# Recognition of a bacterial RhuM family protein by a minibinder

The target was a bacterial protein of the virulence RhuM family, possibly a single domain of it. Its binding site was a largely helical surface, with hydrophobic side chains bordered by charged residues and a loop. All structures and outcomes described here were computed predictions, untested by experiment.

Target sequence: MPRCNKLLFATAGHTAAELVVQRADPNSPNMSLTHWSGSRVRKHDVVIAKNYLTEDEIDTLNRLVVIFLEQAELRVKQRHDLTLDFWRQHVDGMLAFNGQAVLQNSGSVSHDNMVSIAHARYETFDDQRRAAEATEADAADLQEIEFLGKRVERQTKITAAAKPTKKTPKGKNA

Starting binder, 69 residues: MSPEDRQFLHAVRIVQEASDVLSEDELDDLIEALIEVLAVARGVEFDPEAKRRIRRQLREAVRRYRAAQ

The predicted pose of the binder on its target:
């Protein structure tokens, strides 16, 4: 069982894979991500469990990592027997001392299964985003047409000059 | 500097310092434990290639530290 899931489980109550599957929601803003680089959520962002953590959960996780690193540095200076079994027991002891839950199993979701699910949900999310942007573009075009229509209406009240304004500059599209 | 970068640099300092006092087997075990913690800090599961790259970086840091002694 990877030790990496123990600290995350202590923070959020889930393994990394469980967290992504639980929180990734294609119908929520930004697929429920709280953190990403750039202007929008990308496919590679949605498979990273940390990107779904709240600020408080991130703070807790970062504090647990710092505690582990400081204790590791101290133990090295003290010249104790430092086997892999020691380090594994150290993580469990640190979590128990701080009153955190200790992960006892591999969780319910494989990494590969999580990636498949998250990518499928991202495609749904991304399709919805593209459709919404197209709708917004159509709405903006309609507002332009209405604005031009009001100019034509004012022009018609003043004069009945040339009829080029019957056709808007924007083609009839949708 | 990102928290992830600070944590990595902290891990580098630990392995460099540990190389003065630990056996090679103990140092390898510490490196593996640090790789696991770094994966958690990033919210990822490192594939074997990423683990090899990080292991190489930490061992290179130890080599440079030893050369400067």
């Amino acid at each position: 069982m990877p030790r990496c899931n123990k600290l995350l489980f202590a923070t959020a109550g889930h393994t990394a894979a469980e967290l992504v599957v639980q929180r990734a929601d294609p119908n929520s803003p930004n697929m429920s991500l709280t953190h990403w680089s750039g202007s929008r959520v990308r496919k590679h962002d949605v498979v990273i469990a940390k990107n779904y953590l709240t600020e408080d959960e991130i703070d807790t996780l970062n504090r647990l990592v710092v505690i582990f690193l400081e204790q590791a540095e101290l133990r090295v200076k003290q010249r104790h027997d430092l086997t892999l079994d020691f380090w594994r027991q150290h993580v469990d002891g640190m979590l128990a001392f701080n009153g955190q839950a200790v992960l006892q199993n591999s969780g319910s979701v494989s990494h590969d299964n999580m990636v498949s699910i998250a990518h499928a949900r991202y495609e749904t999310f991304d399709d919805q985003r593209r459709a919404a942007e197209a709708t917004e573009a159509d709405a903006a075009d309609l507002q332009e047409i209405e604005f031009l229509g009001k100019r034509v209406e004012r022009q018609t009240k003043i004069t009945a000059a040339a009829k080029p304004t019957k056709k808007t500059p924007k083609g009839k599209n949708a | 500097m990102s928290p992830e970068d600070r944590q990595f640099l902290h891990a580098v300092r630990i392995v460099q310092e540990a190389s003065d006092v630990l056996s090679e087997d103990e140092l390898d075990d510490l490196i593996e434990a640090l790789i696991e913690v770094l994966a958690v800090a990033r919210g990822v599961e490192f594939d074997p290639e990423a683990k090899r790259r990080i292991r190489r970086q930490l061992r290179e840091a130890v080599r440079r530290y030893r050369a400067a002694q």

The binder's first helix lay against target Leu69 and Glu73, while its second ran from target Trp87 past Phe68 to Cys4 and Leu7. Each design was made from the current lead, the best binder up to that point, and compared with it.

## 1. Valine 40 to leucine

The valine 40 to leucine mutant looked like an improvement in predicted binding. On the binder's second helix, Val40 had rested against target Cys4 and Leu7. Leucine kept both and also reached Leu61, suggesting that it filled this hydrophobic patch more fully. Binder Val37 and Phe46 gained contacts too, and the design became the current lead.

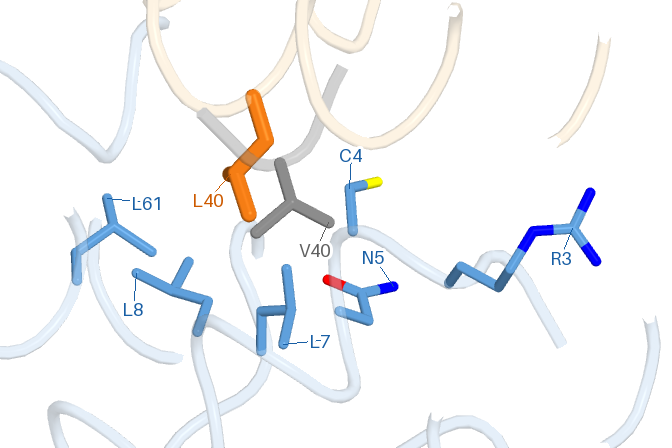
Valine 40 to leucine, with the old side chain in gray, the new in orange, and target residues including Cys4, Leu7 and Leu61 in blue. The close-ups each come from a single predicted structure, whose polar contacts are dashed; some don't hold up in repeat predictions, and the text doesn't count them.

## 2. Histidine 10 to tryptophan

With histidine 10 changed to tryptophan, predicted affinity fell far below that of the current lead. His10, on the binder's first helix, had touched target Leu69 and Glu70 and hydrogen-bonded to Glu73. Tryptophan preserved these interactions and added target Val66, but binder Gln7, Val37 and Phe46 lost contacts. The larger ring may have disturbed the binder's seating, and it was not kept.

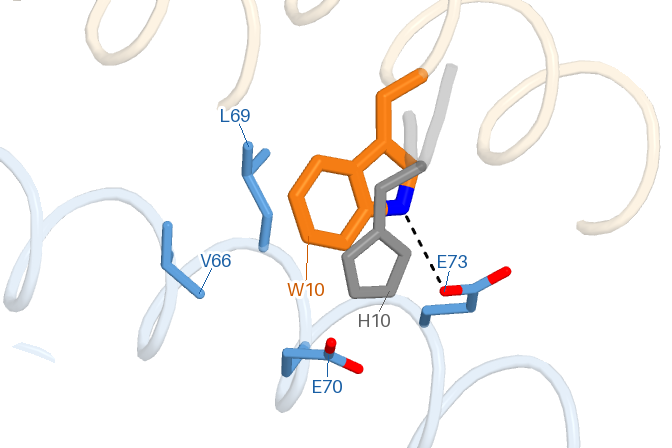
Histidine 10 to tryptophan, beside target Val66, Leu69, Glu70 and Glu73.

## 3. Alanine 33 to serine

Alanine 33 to serine was predicted to be binding-neutral. In the current lead, this second-helix alanine only grazed target Arg3 and Phe68. Serine hydrogen-bonded to Arg3 and met target Trp87, but the cost of removing water from its hydroxyl may have offset the gain. Alanine stayed.

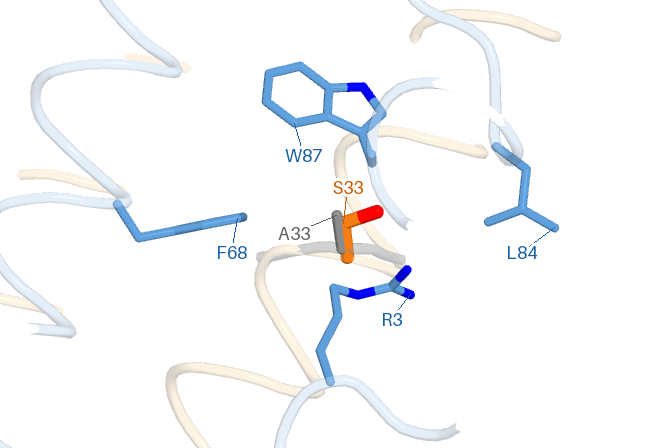
Alanine 33 to serine, among target Arg3, Phe68, Leu84 and Trp87.

## 4. Histidine 10 to asparagine and arginine 42 to glutamate

Computed binding after histidine 10 to asparagine and arginine 42 to glutamate was much worse than that of the current lead. Binder Asn10 lost histidine's contacts with target Glu70 and Glu73 and scarcely reached Leu69. Position 42, on the binder's second helix, only brushed target Lys50 before and after. The lost contacts offered a plausible cause, but neither substitution was tested alone. Both were discarded.

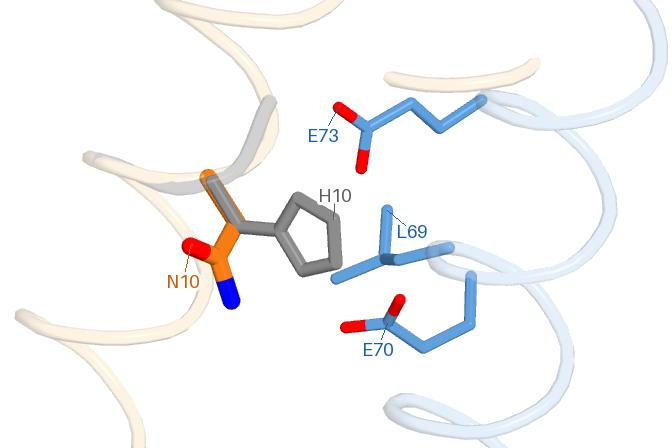
Histidine 10 to asparagine, near target Leu69, Glu70 and Glu73.

## 5. Arginine 42 to isoleucine

Arginine 42 to isoleucine appeared inconsequential for predicted binding. Both side chains made only glancing contact with target Lys50, so the binder seemed not to need a positive charge here. The current lead stood.

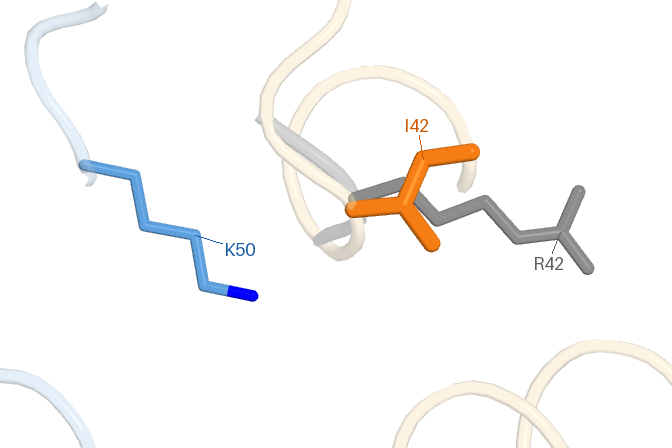
Arginine 42 to isoleucine, near target Lys50.

## 6. Leucine 30 to phenylalanine

Leucine 30 to phenylalanine was expected to leave the binder holding the target about as tightly. On the binder's second helix, Leu30 had leaned on target Trp87, and the aromatic ring reached Ala72 as well. The site apparently had room for the extra bulk without rewarding it, and leucine remained.

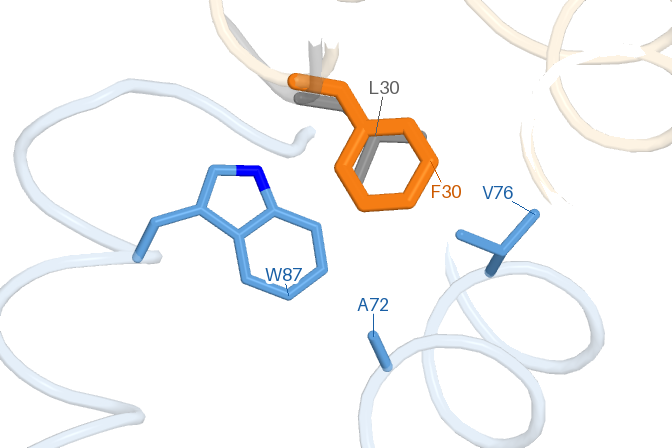
Leucine 30 to phenylalanine, with target Ala72, Val76 and Trp87.

## 7. Leucine 30 to phenylalanine and leucine 34 to valine

The mutant combining leucine 30 to phenylalanine with leucine 34 to valine looked like a large step backward in predicted binding. It could not be placed reliably on the target, so its contacts were unknown. Because binder Phe30 alone had been tolerated, the loss pointed to Val34, at least in this pairing. Leu34 had only skimmed target Phe68 and Leu69, but it may have supported the binder's second helix better than valine, a shorter residue and a poorer helix former. Neither substitution was kept.

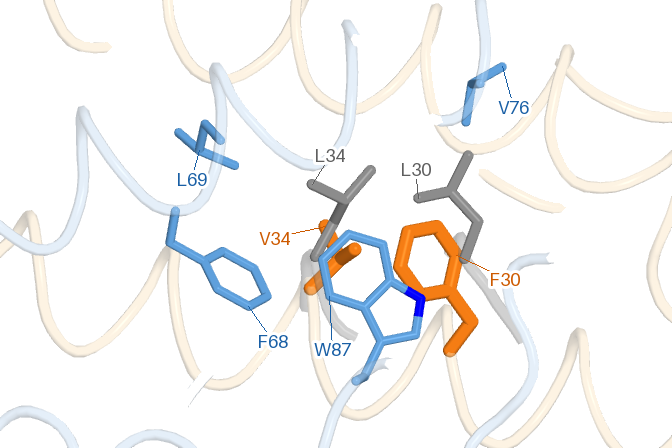
Leucine 30 to phenylalanine and leucine 34 to valine, with target Phe68, Leu69, Val76 and Trp87.

## 8. Glutamate 17 to arginine

With glutamate 17 changed to arginine, predicted affinity roughly matched that of the current lead. On the binder's first helix, Glu17 had sat near the like charge of target Glu73. Arginine formed a salt bridge with that residue but approached the positive target Lys77, perhaps exchanging one repulsion for another. It was not adopted.

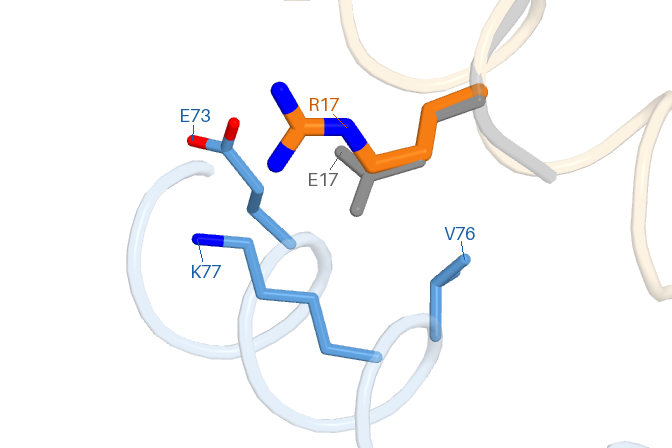
Glutamate 17 to arginine, beside target Glu73, Val76 and Lys77.

## 9. Glutamine 7 to valine and isoleucine 14 to alanine

Glutamine 7 to valine with isoleucine 14 to alanine was a heavy loss for predicted binding. Binder Gln7 had covered target Val65 and Leu69, and binder Ile14 had lain against target Leu69 and Glu73. No dependable model of the new complex emerged. Shortening both side chains plausibly stripped packing from the first helix, although their separate effects were unresolved. Both were dropped.

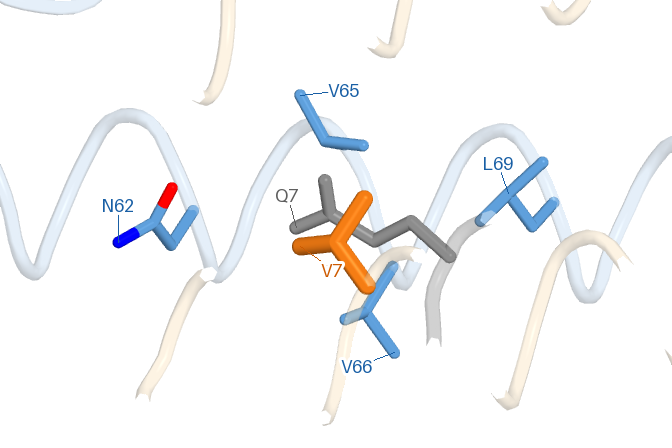
Glutamine 7 to valine, with target Asn62, Val65, Val66 and Leu69.

## 10. Arginine 13 to glutamine and alanine 33 to isoleucine

Modelled binding after arginine 13 to glutamine and alanine 33 to isoleucine was on par with that of the current lead. At position 13 of the binder's first helix, a salt bridge to target Glu73 became a hydrogen bond. Binder Ile33 settled against target Phe68 and Trp87, where alanine had made little contact. The effects may have cancelled or both been small, and the lead was unchanged.

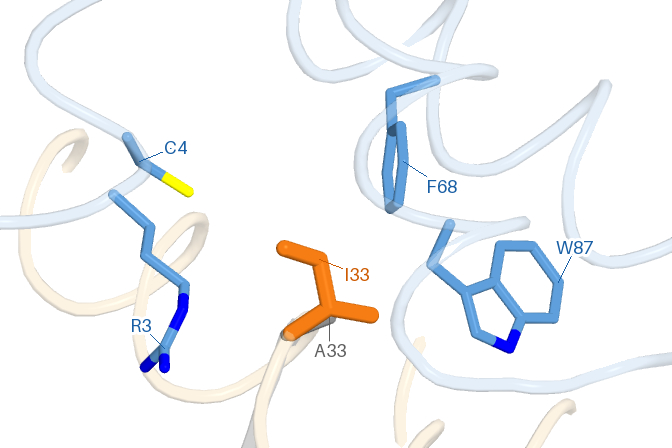
Alanine 33 to isoleucine, among target Arg3, Cys4, Phe68 and Trp87.

## 11. Leucine 40 to isoleucine

Leucine 40 to isoleucine appeared detrimental to predicted binding. Isoleucine retained target Cys4 and Leu7 but traded Leu61 for Arg3, while binder Val37 and Phe46 lost contacts. Like valine, isoleucine branches next to the backbone, a shape that may have fitted less well in this lead. Leucine was retained.

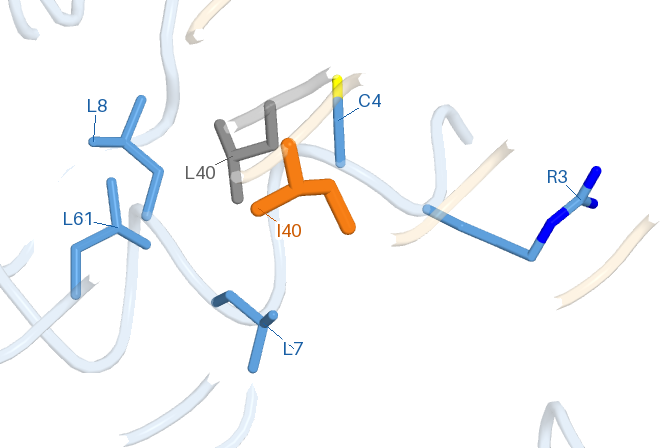
Leucine 40 to isoleucine, with target Arg3, Cys4, Leu7 and Leu61.

## 12. Arginine 42 to tryptophan

Arginine 42 to tryptophan was expected to leave the binder holding the target less tightly. Contact between this position and target Lys50 remained marginal. However, binder Glu4 lost its salt bridge to that lysine, and binder Gln7 parted from target Val65 and Leu69. The bulky ring may have displaced the start of the first helix, and it was set aside.

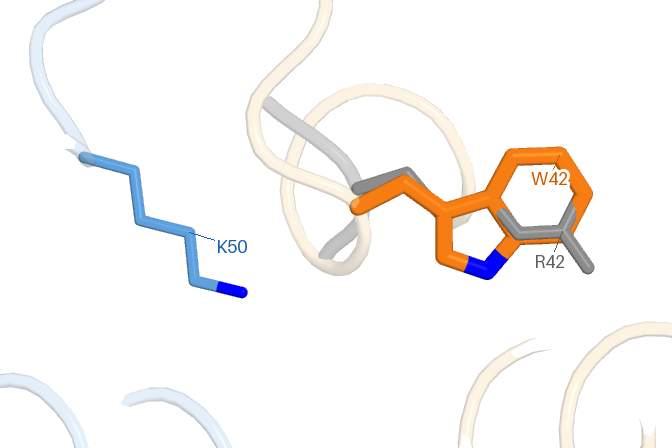
Arginine 42 to tryptophan, near target Lys50.

## 13. Glutamate 26 to arginine

The glutamate 26 to arginine mutant looked like a step forward in predicted binding. This second-helix position shifted its packing from Leu82 to Thr83 in the target loop, while binder Arg13 lost its salt bridge and binder Glu45 left target Cys4. These contacts did not explain the gain. Charge may have, since glutamate had approached the negative target Asp81 in several earlier models. The design became the current lead.

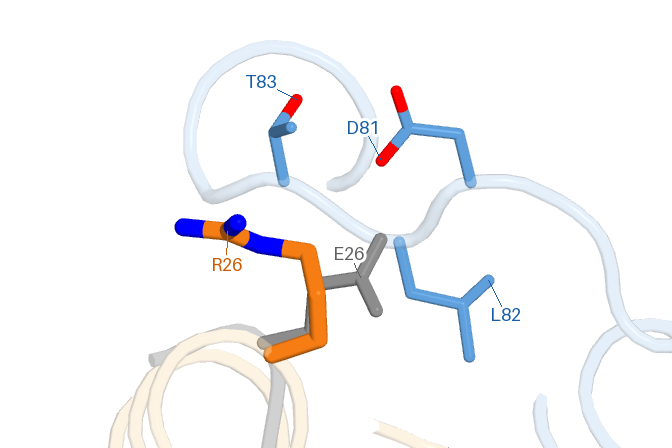
Glutamate 26 to arginine, beside target Asp81, Leu82 and Thr83.

## 14. Leucine 40 to valine and valine 44 to alanine

With leucine 40 changed to valine and valine 44 to alanine, predicted affinity increased relative to the current lead. Binder Val40 gave up target Leu7 but held Cys4 and Leu61, the latter a contact that the original valine had lacked. Position 44, in a binder loop, made no consistent target contact before or after. Binder Arg26 now met target Asp81, and binder Glu45 met target Ala16.

Because leucine had earlier outperformed valine, a loop adjustment around binder Ala44 was one possible explanation, but no design isolated it. Both substitutions were carried forward.

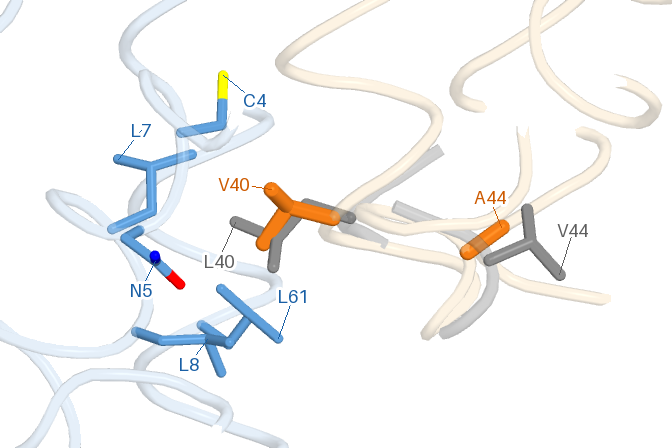
Leucine 40 to valine and valine 44 to alanine, with target Cys4, Leu7, Leu8 and Leu61.

## 15. Histidine 10 to threonine

Histidine 10 to threonine was computed to be binding-neutral. Threonine stayed against target Leu69 but gave up the Glu70 contact and the hydrogen bond to Glu73, suggesting that these were dispensable in this lead. Histidine was kept.

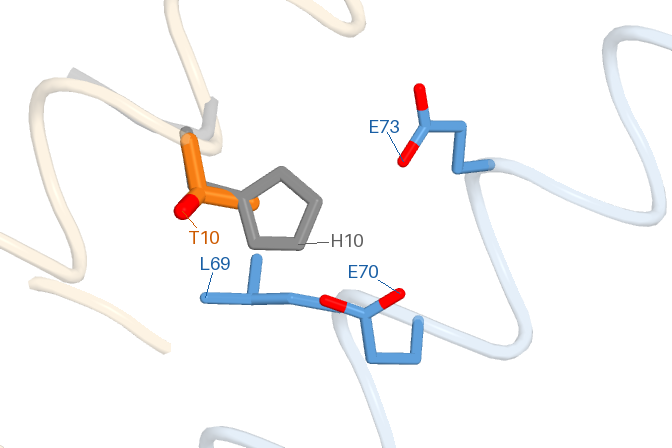
Histidine 10 to threonine, near target Leu69, Glu70 and Glu73.

## What the target wanted from a binder

Design 14 was the best overall and was predicted to bind far better than the starting binder. It differed from the start only by glutamate 26 to arginine and valine 44 to alanine.

Final sequence: MSPEDRQFLHAVRIVQEASDVLSEDRLDDLIEALIEVLAVARGAEFDPEAKRRIRRQLREAVRRYRAAQ

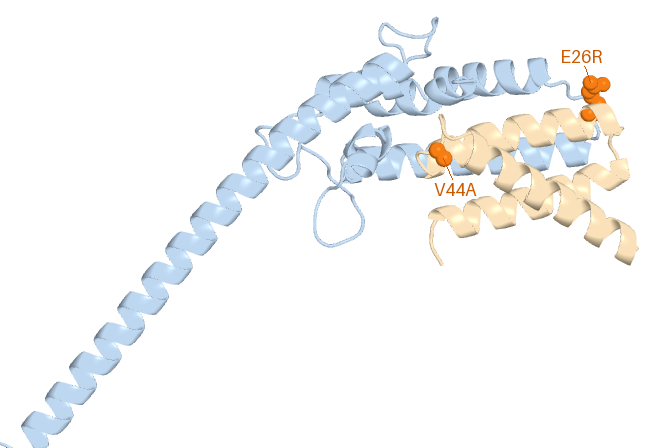
The final complex, with the target in pale blue, the binder in pale orange, and side chains that differ from the start as orange spheres.

The predictions favored a hydrophobic face on the binder's second helix, with Leu30 and Ala33 against target Trp87, and Val37 against target Leu7, Val65 and Phe68. At binder position 40 they preferred an aliphatic side chain that reached target Leu61, either leucine or valine depending on the surrounding sequence. On the first helix, binder Gln7, Ile14 and a histidine or threonine at position 10 covered target Leu69.

Around this core, the predictions favored arginine over glutamate at binder position 26, beside target Asp81. Binder Glu4 paired with target Lys50, and binder Asp29 hydrogen-bonded to the backbone of target Leu84, although neither was varied. New contacts at binder positions 17, 30 and 33 brought no clear benefit. The predictions disfavored tryptophan at binder positions 10 and 42, isoleucine at 40, and the combinations of Asn10 with Glu42, Phe30 with Val34, and Val7 with Ala14.